Student: The target is methionine--tRNA ligase, possibly just one domain of it: MSDEPMVPENTPKAEEPKPDPKISINKFFETELRVARILEAERVENADRLLKLQIDLGTERRQLVAGIAESYTPESLIGRSIIVVANLKPARIRGVDSDGMLLAATVDGRAVLASFDGEIPPGTQVG

The starting antibody Fv, numbered sequentially along heavy (H:) and light (L:) chains, is: VH: EVQLVESGGGLVQPGGSLRLSCAASGYSIYFDKMHWVRQAPGKGLEWVGYNLALLGDTNYNEKFKGRFTISSDKSKNTAYLQMNSLRAEDTAVYYCSRSYGGNYLAYWGQGTLVTVSS VL: DIQMTQSPSSLSASVGDRVTITCRASQAINTRLAWYQQKPGKAPKLLIYSASILFTGVPSRFSGSGSGTDFTLTISSLQPEDFATYYCQEEYGASLTFGQGTKVEIK

Predicted starting complex, target first:
Amino acid sequence: MSDEPMVPENTPKAEEPKPDPKISINKFFETELRVARILEAERVENADRLLKLQIDLGTERRQLVAGIAESYTPESLIGRSIIVVANLKPARIRGVDSDGMLLAATVDGRAVLASFDGEIPPGTQVG
Amino acid sequence: EVQLVESGGGLVQPGGSLRLSCAASGYSIYFDKMHWVRQAPGKGLEWVGYNLALLGDTNYNEKFKGRFTISSDKSKNTAYLQMNSLRAEDTAVYYCSRSYGGNYLAYWGQGTLVTVSS
Amino acid sequence: DIQMTQSPSSLSASVGDRVTITCRASQAINTRLAWYQQKPGKAPKLLIYSASILFTGVPSRFSGSGSGTDFTLTISSLQPEDFATYYCQEEYGASLTFGQGTKVEIK
Repeated sequence: MSDEPMVPENTPKAEEPKPDPKISINKFFETELRVARILEAERVENADRLLKLQIDLGTERRQLVAGIAESYTPESLIGRSIIVVANLKPARIRGVDSDGMLLAATVDGRAVLASFDGEIPPGTQVG
Repeated sequence: EVQLVESGGGLVQPGGSLRLSCAASGYSIYFDKMHWVRQAPGKGLEWVGYNLALLGDTNYNEKFKGRFTISSDKSKNTAYLQMNSLRAEDTAVYYCSRSYGGNYLAYWGQGTLVTVSS
Repeated sequence: DIQMTQSPSSLSASVGDRVTITCRASQAINTRLAWYQQKPGKAPKLLIYSASILFTGVPSRFSGSGSGTDFTLTISSLQPEDFATYYCQEEYGASLTFGQGTKVEIK
């Protein structure tokens, strides 16, 4: 004897795939956001929009490349605290190694850095 | 699944212009370099340049600077190669490629043929 | 610009052969080198990156070695599907440069 009533899973219904624009909180915490302090900044040769930054992450120093040169001079950045994604795979841009990504808003095609309301130790977790 | 589809190739006379498109799906082009690489018939691979929208960085093989423009449109998830002042030696298959871990070209489109001939 | 010179330009080999292809950079590039395979009428496929790391899905008969200026791609036991053209590519410089290619043909 067949148990035909035991096949409800093959009925089409609201299982149609739809993009879910939201992420779980666990997925968000896969990123490592840290406070960093800019120690040095200089222009990347032959790249008008790029700055090479040396940053202090508290436990280590790193280099990253940022597309903020249209908004900021190297001199204006020294000592500034920024938010960095610290666990990105390294990249190489214009022959320059980049290990991290700073966070900035884009306003009319130009970068605007996120900043802190107060002095924060380098390496402090953001999140 | 990452997919890249080039289009816009064809026959064009010397001195002409052509815009190639690279439609991407399965990821956002904003965060990764999109490279253009060409291959003349029977010849090797030649890097044309890339755009990295995240950093506002567009980089060219010096050979093409001034004649070729690389750009992208985030809303259409599409990269472009504008080619001007075309010459016979620009005849090639043109590929777009998404980089992996920097500048390693892991994902390629099928290519689009550009023929520059009278 | 960094020049990449492959040797040999072509070779003939039989199934089961060990094949070695070399790539020489005009300056030191650390381990910033990739190898690609291309079959006629097809786009290139990434085989090896960072000089020695196999890309996902690449058979283990492929291996890469080298650092600095001299790099080698080895196919330990050539298979029928390995007859193709192989390219090296550096990613050390501000631009990208491919070698001229090595065609591996059936003997």

Where do they meet?

Tutor: Mainly along the target's strand and loop from Lys89 to Gly95. H:Lys33 and H:Asn103 hydrogen-bond to the backbone of target Arg92, while H:Asp57 forms a salt bridge with target Arg94. Nearby, H:Leu55 rests on target Leu50, Ala66, Gly67 and Ile93. All structures and outcomes here are model predictions, untested by experiment.

Student: What happens with H:Y50V, H:N59D and L:Y92Q?

Tutor: Predicted affinity is essentially unchanged, so the start remains the parent sequence. In CDR-H2, H:Asp59 trades a hydrogen bond with target Arg94 for a salt bridge, and position 50 loses only marginal contacts. In CDR-L3, L:Gln92 loses tyrosine's packing on target Arg92 but keeps the hydrogen bond, which uses the binder's backbone.

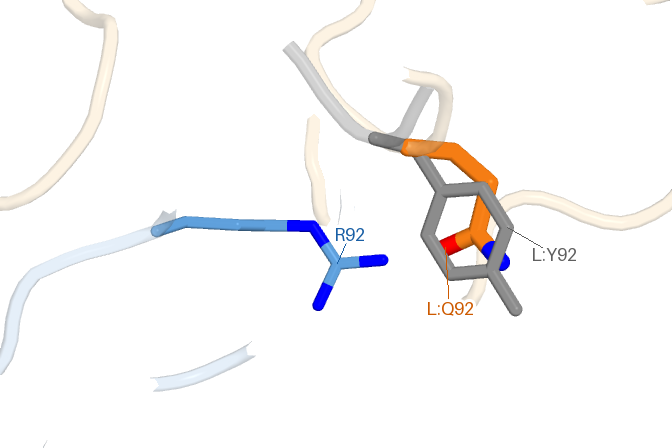
L:Y92Q beside target Arg92, with the old side chain gray, the new one orange and target residues blue. Each close-up shows one of several predicted models, with close polar atoms joined by dashes; the text counts only contacts that most of the models share.

Student: And H:K33Q, H:G101F and L:A94Q?

Tutor: Predicted affinity rises sharply, making this the parent sequence. In CDR-H1, H:Gln33 keeps the bond to target Arg92's backbone while shedding a positive charge, which may suit this arginine-rich site. In CDR-H3, H:Phe101 packs against target Pro90, which glycine only grazed. L:Gln94 adds a hydrogen bond to target Glu45's backbone. Any of these could contribute.

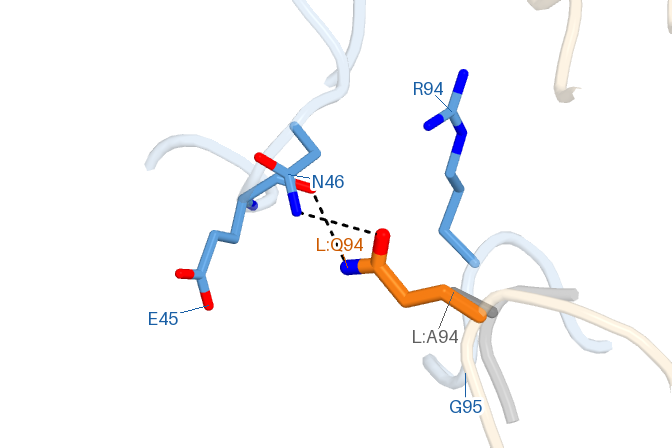
L:A94Q with target Glu45, Asn46, Arg94 and Gly95.

Student: How about L:E91A, L:Y92S and L:Q94R?

Tutor: The variant is far inferior by the score, with no reliable placement on the target. L:Glu91 lay against target Arg92, and L:Gln94 against target Arg94. Removing an acid and adding a base there plausibly creates repulsion.

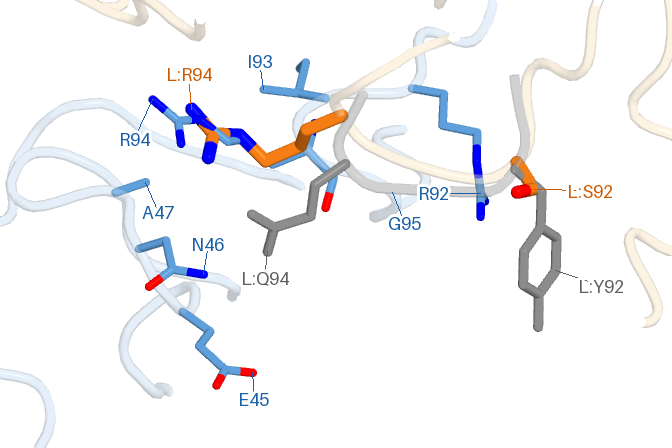
L:Q94R and L:Y92S overlaid on the parent's pose, near target Glu45, Arg92 and Arg94.

Student: What about H:Y50D, H:L55H and L:Q94Y?

Tutor: Predicted affinity falls steeply. The binding mode becomes uncertain, so I can only reason from the parent. Polar histidine may fit poorly where H:Leu55 met target Leu50 and Ala66, and tyrosine may not reproduce L:Gln94's hydrogen bond.

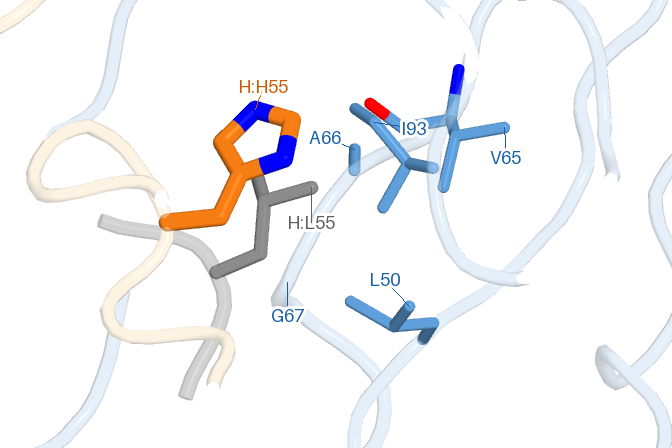
H:L55H among target Leu50, Val65, Ala66, Gly67 and Ile93.

Student: Suppose we take H:Q33V, H:G102A and L:Q94R?

Tutor: That is inferior by the score. H:Val33 has no polar side chain to bond with target Arg92, and L:Arg94 loses the bond to target Glu45 while bringing positive charge beside target Arg94. These changes seem to outweigh H:Ala102's new backbone bond with target Pro90.

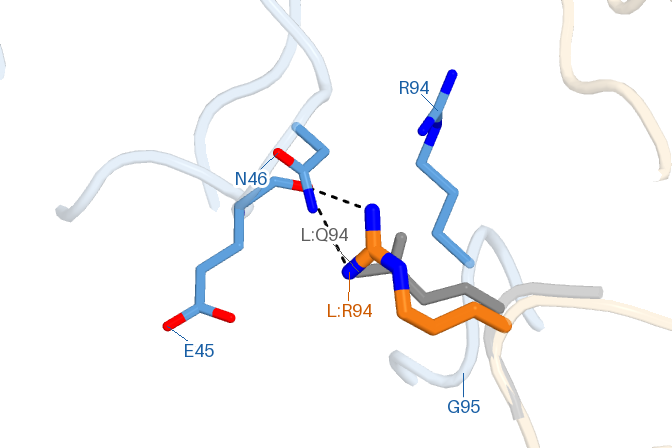
L:Q94R near target Glu45, Asn46, Arg94 and Gly95.

Student: What do H:N103I, L:E91I and L:G93K do?

Tutor: They bring a large fall in predicted affinity, and no convincing complex emerges. Isoleucine cannot supply H:Asn103's side-chain bond to target Arg92. The light chain also loses an acid and gains a lysine near the target's arginines, probably an electrostatic mismatch.

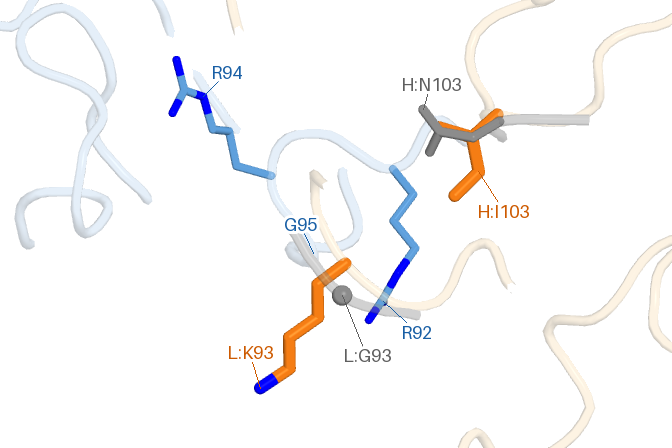
L:G93K and H:N103I overlaid on the parent's pose, with target Arg92, Arg94 and Gly95.

Student: And H:L52H, H:Y100N and H:F101L?

Tutor: By the score it is about level, so the parent sequence stays. H:Leu101 packs on target Lys89 and Ala91 and bonds backbone to backbone with target Arg92. However, H:Gln33 and H:Asn103 lose their bonds to that arginine, and H:His52 gives up leucine's contact with target Ile93. Gains and losses may cancel.

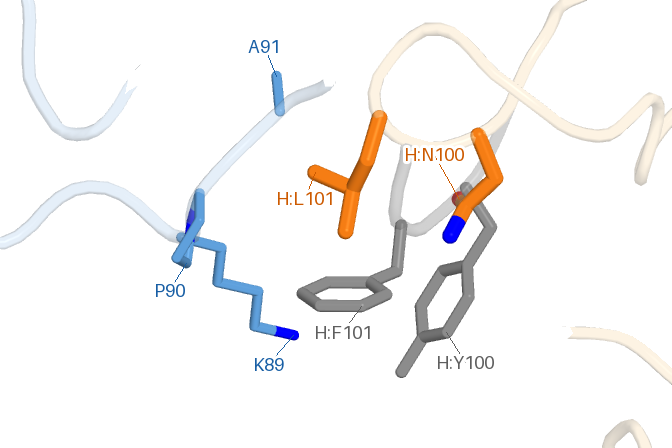
H:F101L and H:Y100N beside target Lys89, Pro90 and Ala91.

Student: How do H:Y50N, H:L55T and L:R32Y fare?

Tutor: Predicted affinity falls a long way, leaving the pose unresolved. Threonine is shorter and more polar than H:Leu55, so it may cover the target's hydrophobic patch poorly. In CDR-L1, tyrosine removes L:Arg32's like-charge approach to target Arg92, but also its salt bridge with target Asp97.

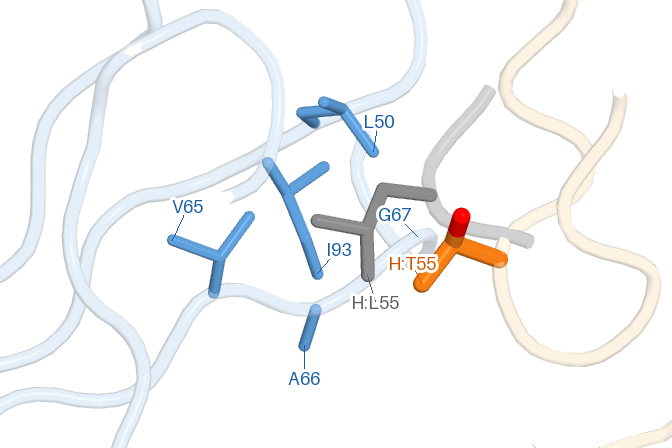
H:L55T facing target Leu50, Val65, Ala66, Gly67 and Ile93.

Student: What comes of H:F101Y, L:E91K and L:Y92F?

Tutor: A much inferior variant by the score, without a dependable pose. The aromatic swaps only add or remove a hydroxyl. The charge reversal at L:91, right against target Arg92, is the likelier cause, though it is not isolated.

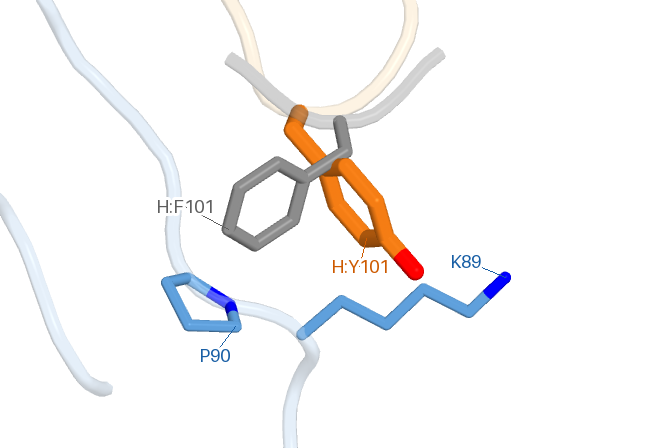
H:F101Y overlaid on the parent's pose, next to target Lys89 and Pro90.

Student: What about H:T58S, H:N59P and H:N103S?

Tutor: Predicted affinity falls. H:Ser103 preserves the bond to target Arg92, but H:Ser58 loses threonine's backbone bond to target Arg94, perhaps because the neighbouring proline constrains the chain. New bonds from H:Tyr50 to target Arg94 and H:Gly102 to target Pro90 apparently do not compensate.

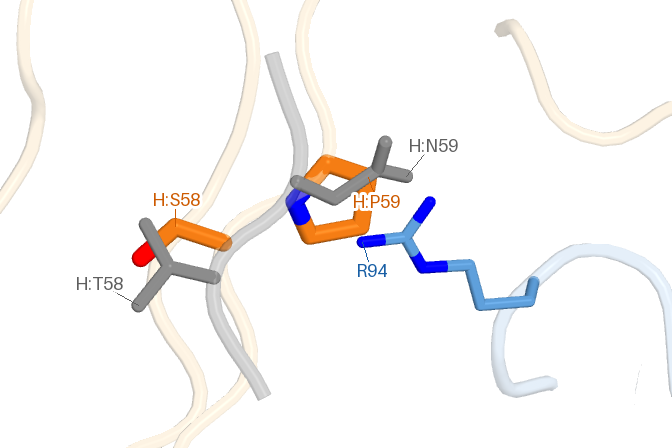
H:N59P and H:T58S beside target Arg94.

Student: And H:L52F, H:L55E and L:E91M?

Tutor: The score ranks this far inferior, and its docking is uncertain. Phenylalanine adds bulk where H:Leu52 met target Ile93. Glutamate puts a charge at H:Leu55's hydrophobic contact, while methionine removes one beside target Arg92. Both charge changes could be costly.

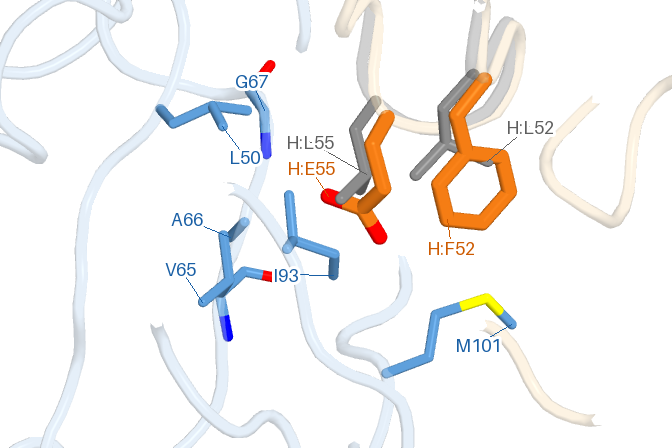
H:L55E and H:L52F overlaid on the parent's pose, near target Leu50, Ala66, Ile93 and Met101.

Student: What follows from H:D57L, H:T58A and H:F101H?

Tutor: Predicted affinity falls heavily, with no trustworthy arrangement of the complex. Leucine cannot replace H:Asp57's salt bridge to target Arg94, and histidine offers target Pro90 a more polar partner than H:Phe101 did. I suspect the missing bridge.

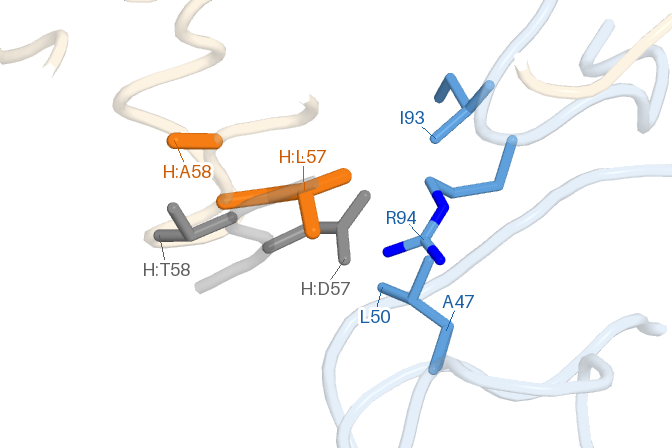
H:D57L and H:T58A with target Ala47, Leu50, Ile93 and Arg94.

Student: How about H:N59Y, H:N103K and L:E91W?

Tutor: This is markedly inferior by the score and cannot be placed with confidence. H:Asn103 and L:Glu91 both contacted target Arg92. Lysine and tryptophan there would add bulk and make the surroundings more positive, while H:Tyr59 might crowd target Arg94.

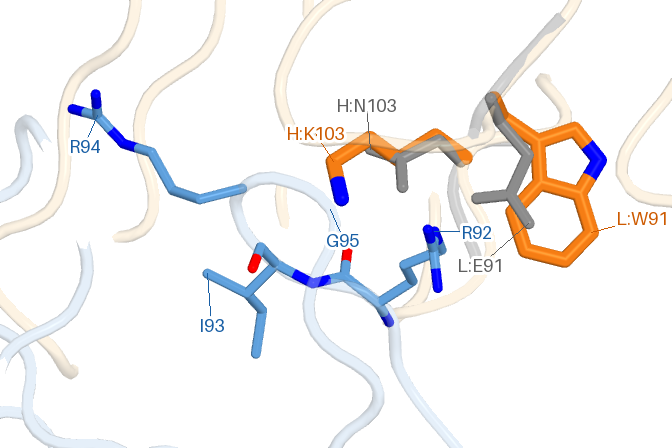
L:E91W and H:N103K overlaid on the parent's pose, along target Arg92 to Gly95.

Student: What happens with H:L52Y, H:L54N and H:F101S?

Tutor: Predicted affinity rises, and this becomes the parent sequence. H:Tyr52 maintains the packing on target Ile93. H:Asn54 and H:Ser101 largely let go of target Met101 and Pro90, respectively, but neighbours step in. H:Phe31 packs on target Met101, H:Tyr100 on target Lys89, and H:Gly102 forms a backbone bond with target Pro90. The loops may settle better as a whole.

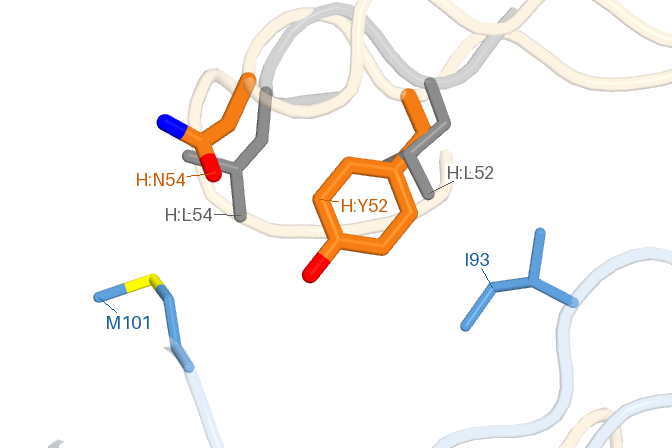
H:L52Y and H:L54N near target Ile93 and Met101.

Student: And H:D57T, H:S101T and L:Y92F?

Tutor: Predicted affinity drops substantially, and the pose is no longer clear. H:Ser101 only brushed the target, and L:Tyr92 bonded through its backbone. That points to H:Asp57, since neutral threonine cannot form its salt bridge with target Arg94.

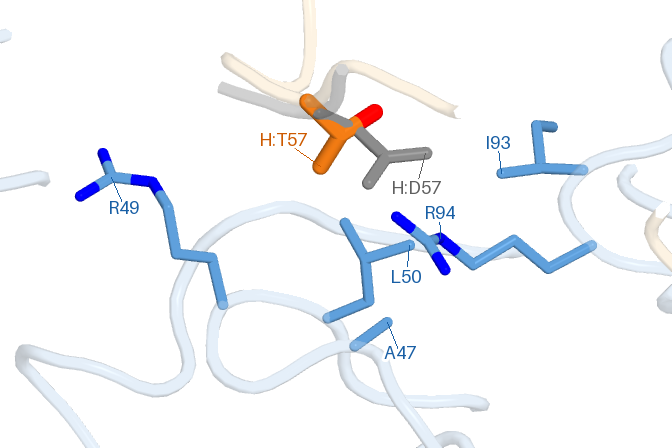
H:D57T overlaid on the parent's pose, near target Arg49, Leu50, Ile93 and Arg94.

Student: What do H:L55Y, H:T58Q and H:Y100R give?

Tutor: A far inferior result by the score. H:Tyr55 actually touches more of the hydrophobic patch, and H:Gln58 keeps the backbone bond to target Arg94. But H:Arg100 loses tyrosine's packing on target Lys89, possibly through repulsion. H:Gly102 and H:Asn103 lose their hydrogen bonds to the target, and H:Phe31 leaves target Met101. More contact in one place need not improve the whole interface.

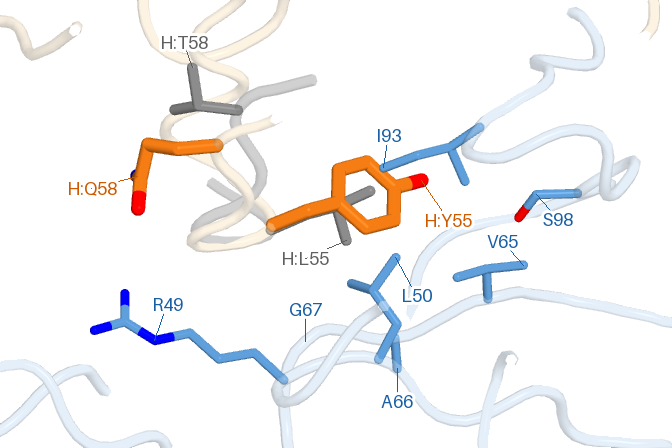
H:L55Y and H:T58Q with target residues including Leu50, Val65, Ala66 and Ile93.

Student: What about H:F31Y, H:G102Y and L:T31N?

Tutor: This variant is superior by the score and is carried forward. H:Tyr102 retains the backbone bond with target Pro90, and now packs against target Pro90, Ala91, Arg92 and Asp97. H:Ser101 also settles onto that proline. H:Tyr31 still rests on target Met101, and L:31 makes no lasting contact before or after. The added ring at H:102 is the likeliest contributor, though the mutations came together.

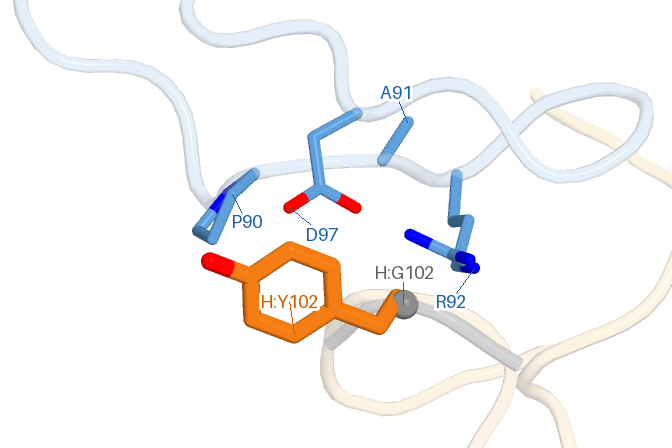
H:G102Y against target Pro90, Ala91, Arg92 and Asp97.

Student: Which design is best overall?

Tutor: That last one, which has a confidently modelled interface and is far superior to the start by the score. It carries H:F31Y, H:K33Q, H:L52Y, H:L54N, H:G101S, H:G102Y, L:T31N and L:A94Q: VH: EVQLVESGGGLVQPGGSLRLSCAASGYSIYYDQMHWVRQAPGKGLEWVGYNYANLGDTNYNEKFKGRFTISSDKSKNTAYLQMNSLRAEDTAVYYCSRSYSYNYLAYWGQGTLVTVSS VL: DIQMTQSPSSLSASVGDRVTITCRASQAINNRLAWYQQKPGKAPKLLIYSASILFTGVPSRFSGSGSGTDFTLTISSLQPEDFATYYCQEEYGQSLTFGQGTKVEIK

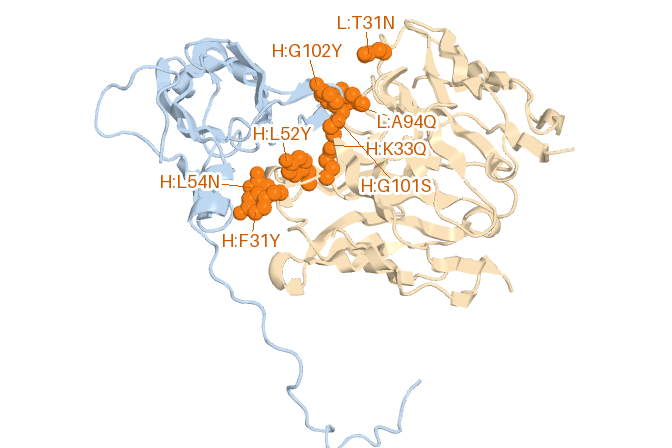
The final complex, with the target pale blue, the binder pale orange and side chains that differ from the start as orange spheres.

Student: So what does this target want from a binder?

Tutor: The predictions favor acids beside its arginines: H:Asp57 at target Arg94 and L:Glu91 at target Arg92. They favor neutral hydrogen-bonding side chains at H:33 and H:103 for target Arg92's backbone, and glutamine at L:94 for the loop around target Glu45 and Asn46. H:Thr58's backbone bond to target Arg94 and L:Arg32's bridge to target Asp97 also persist in the best design.

For packing, they favor leucine at H:55 on the patch around target Ala66 and Ile93. Tyrosines suit H:31 on target Met101, H:52 on target Ile93, H:100 on target Lys89 and H:102 along target Pro90 to Arg92, while H:101 can stay small.

They disfavor new positive charges near target Lys89, Arg92 or Arg94, and replacing H:Leu55, H:Asp57 or L:Glu91. Every variant that altered one of those three fell sharply in predicted affinity, although always with other mutations alongside.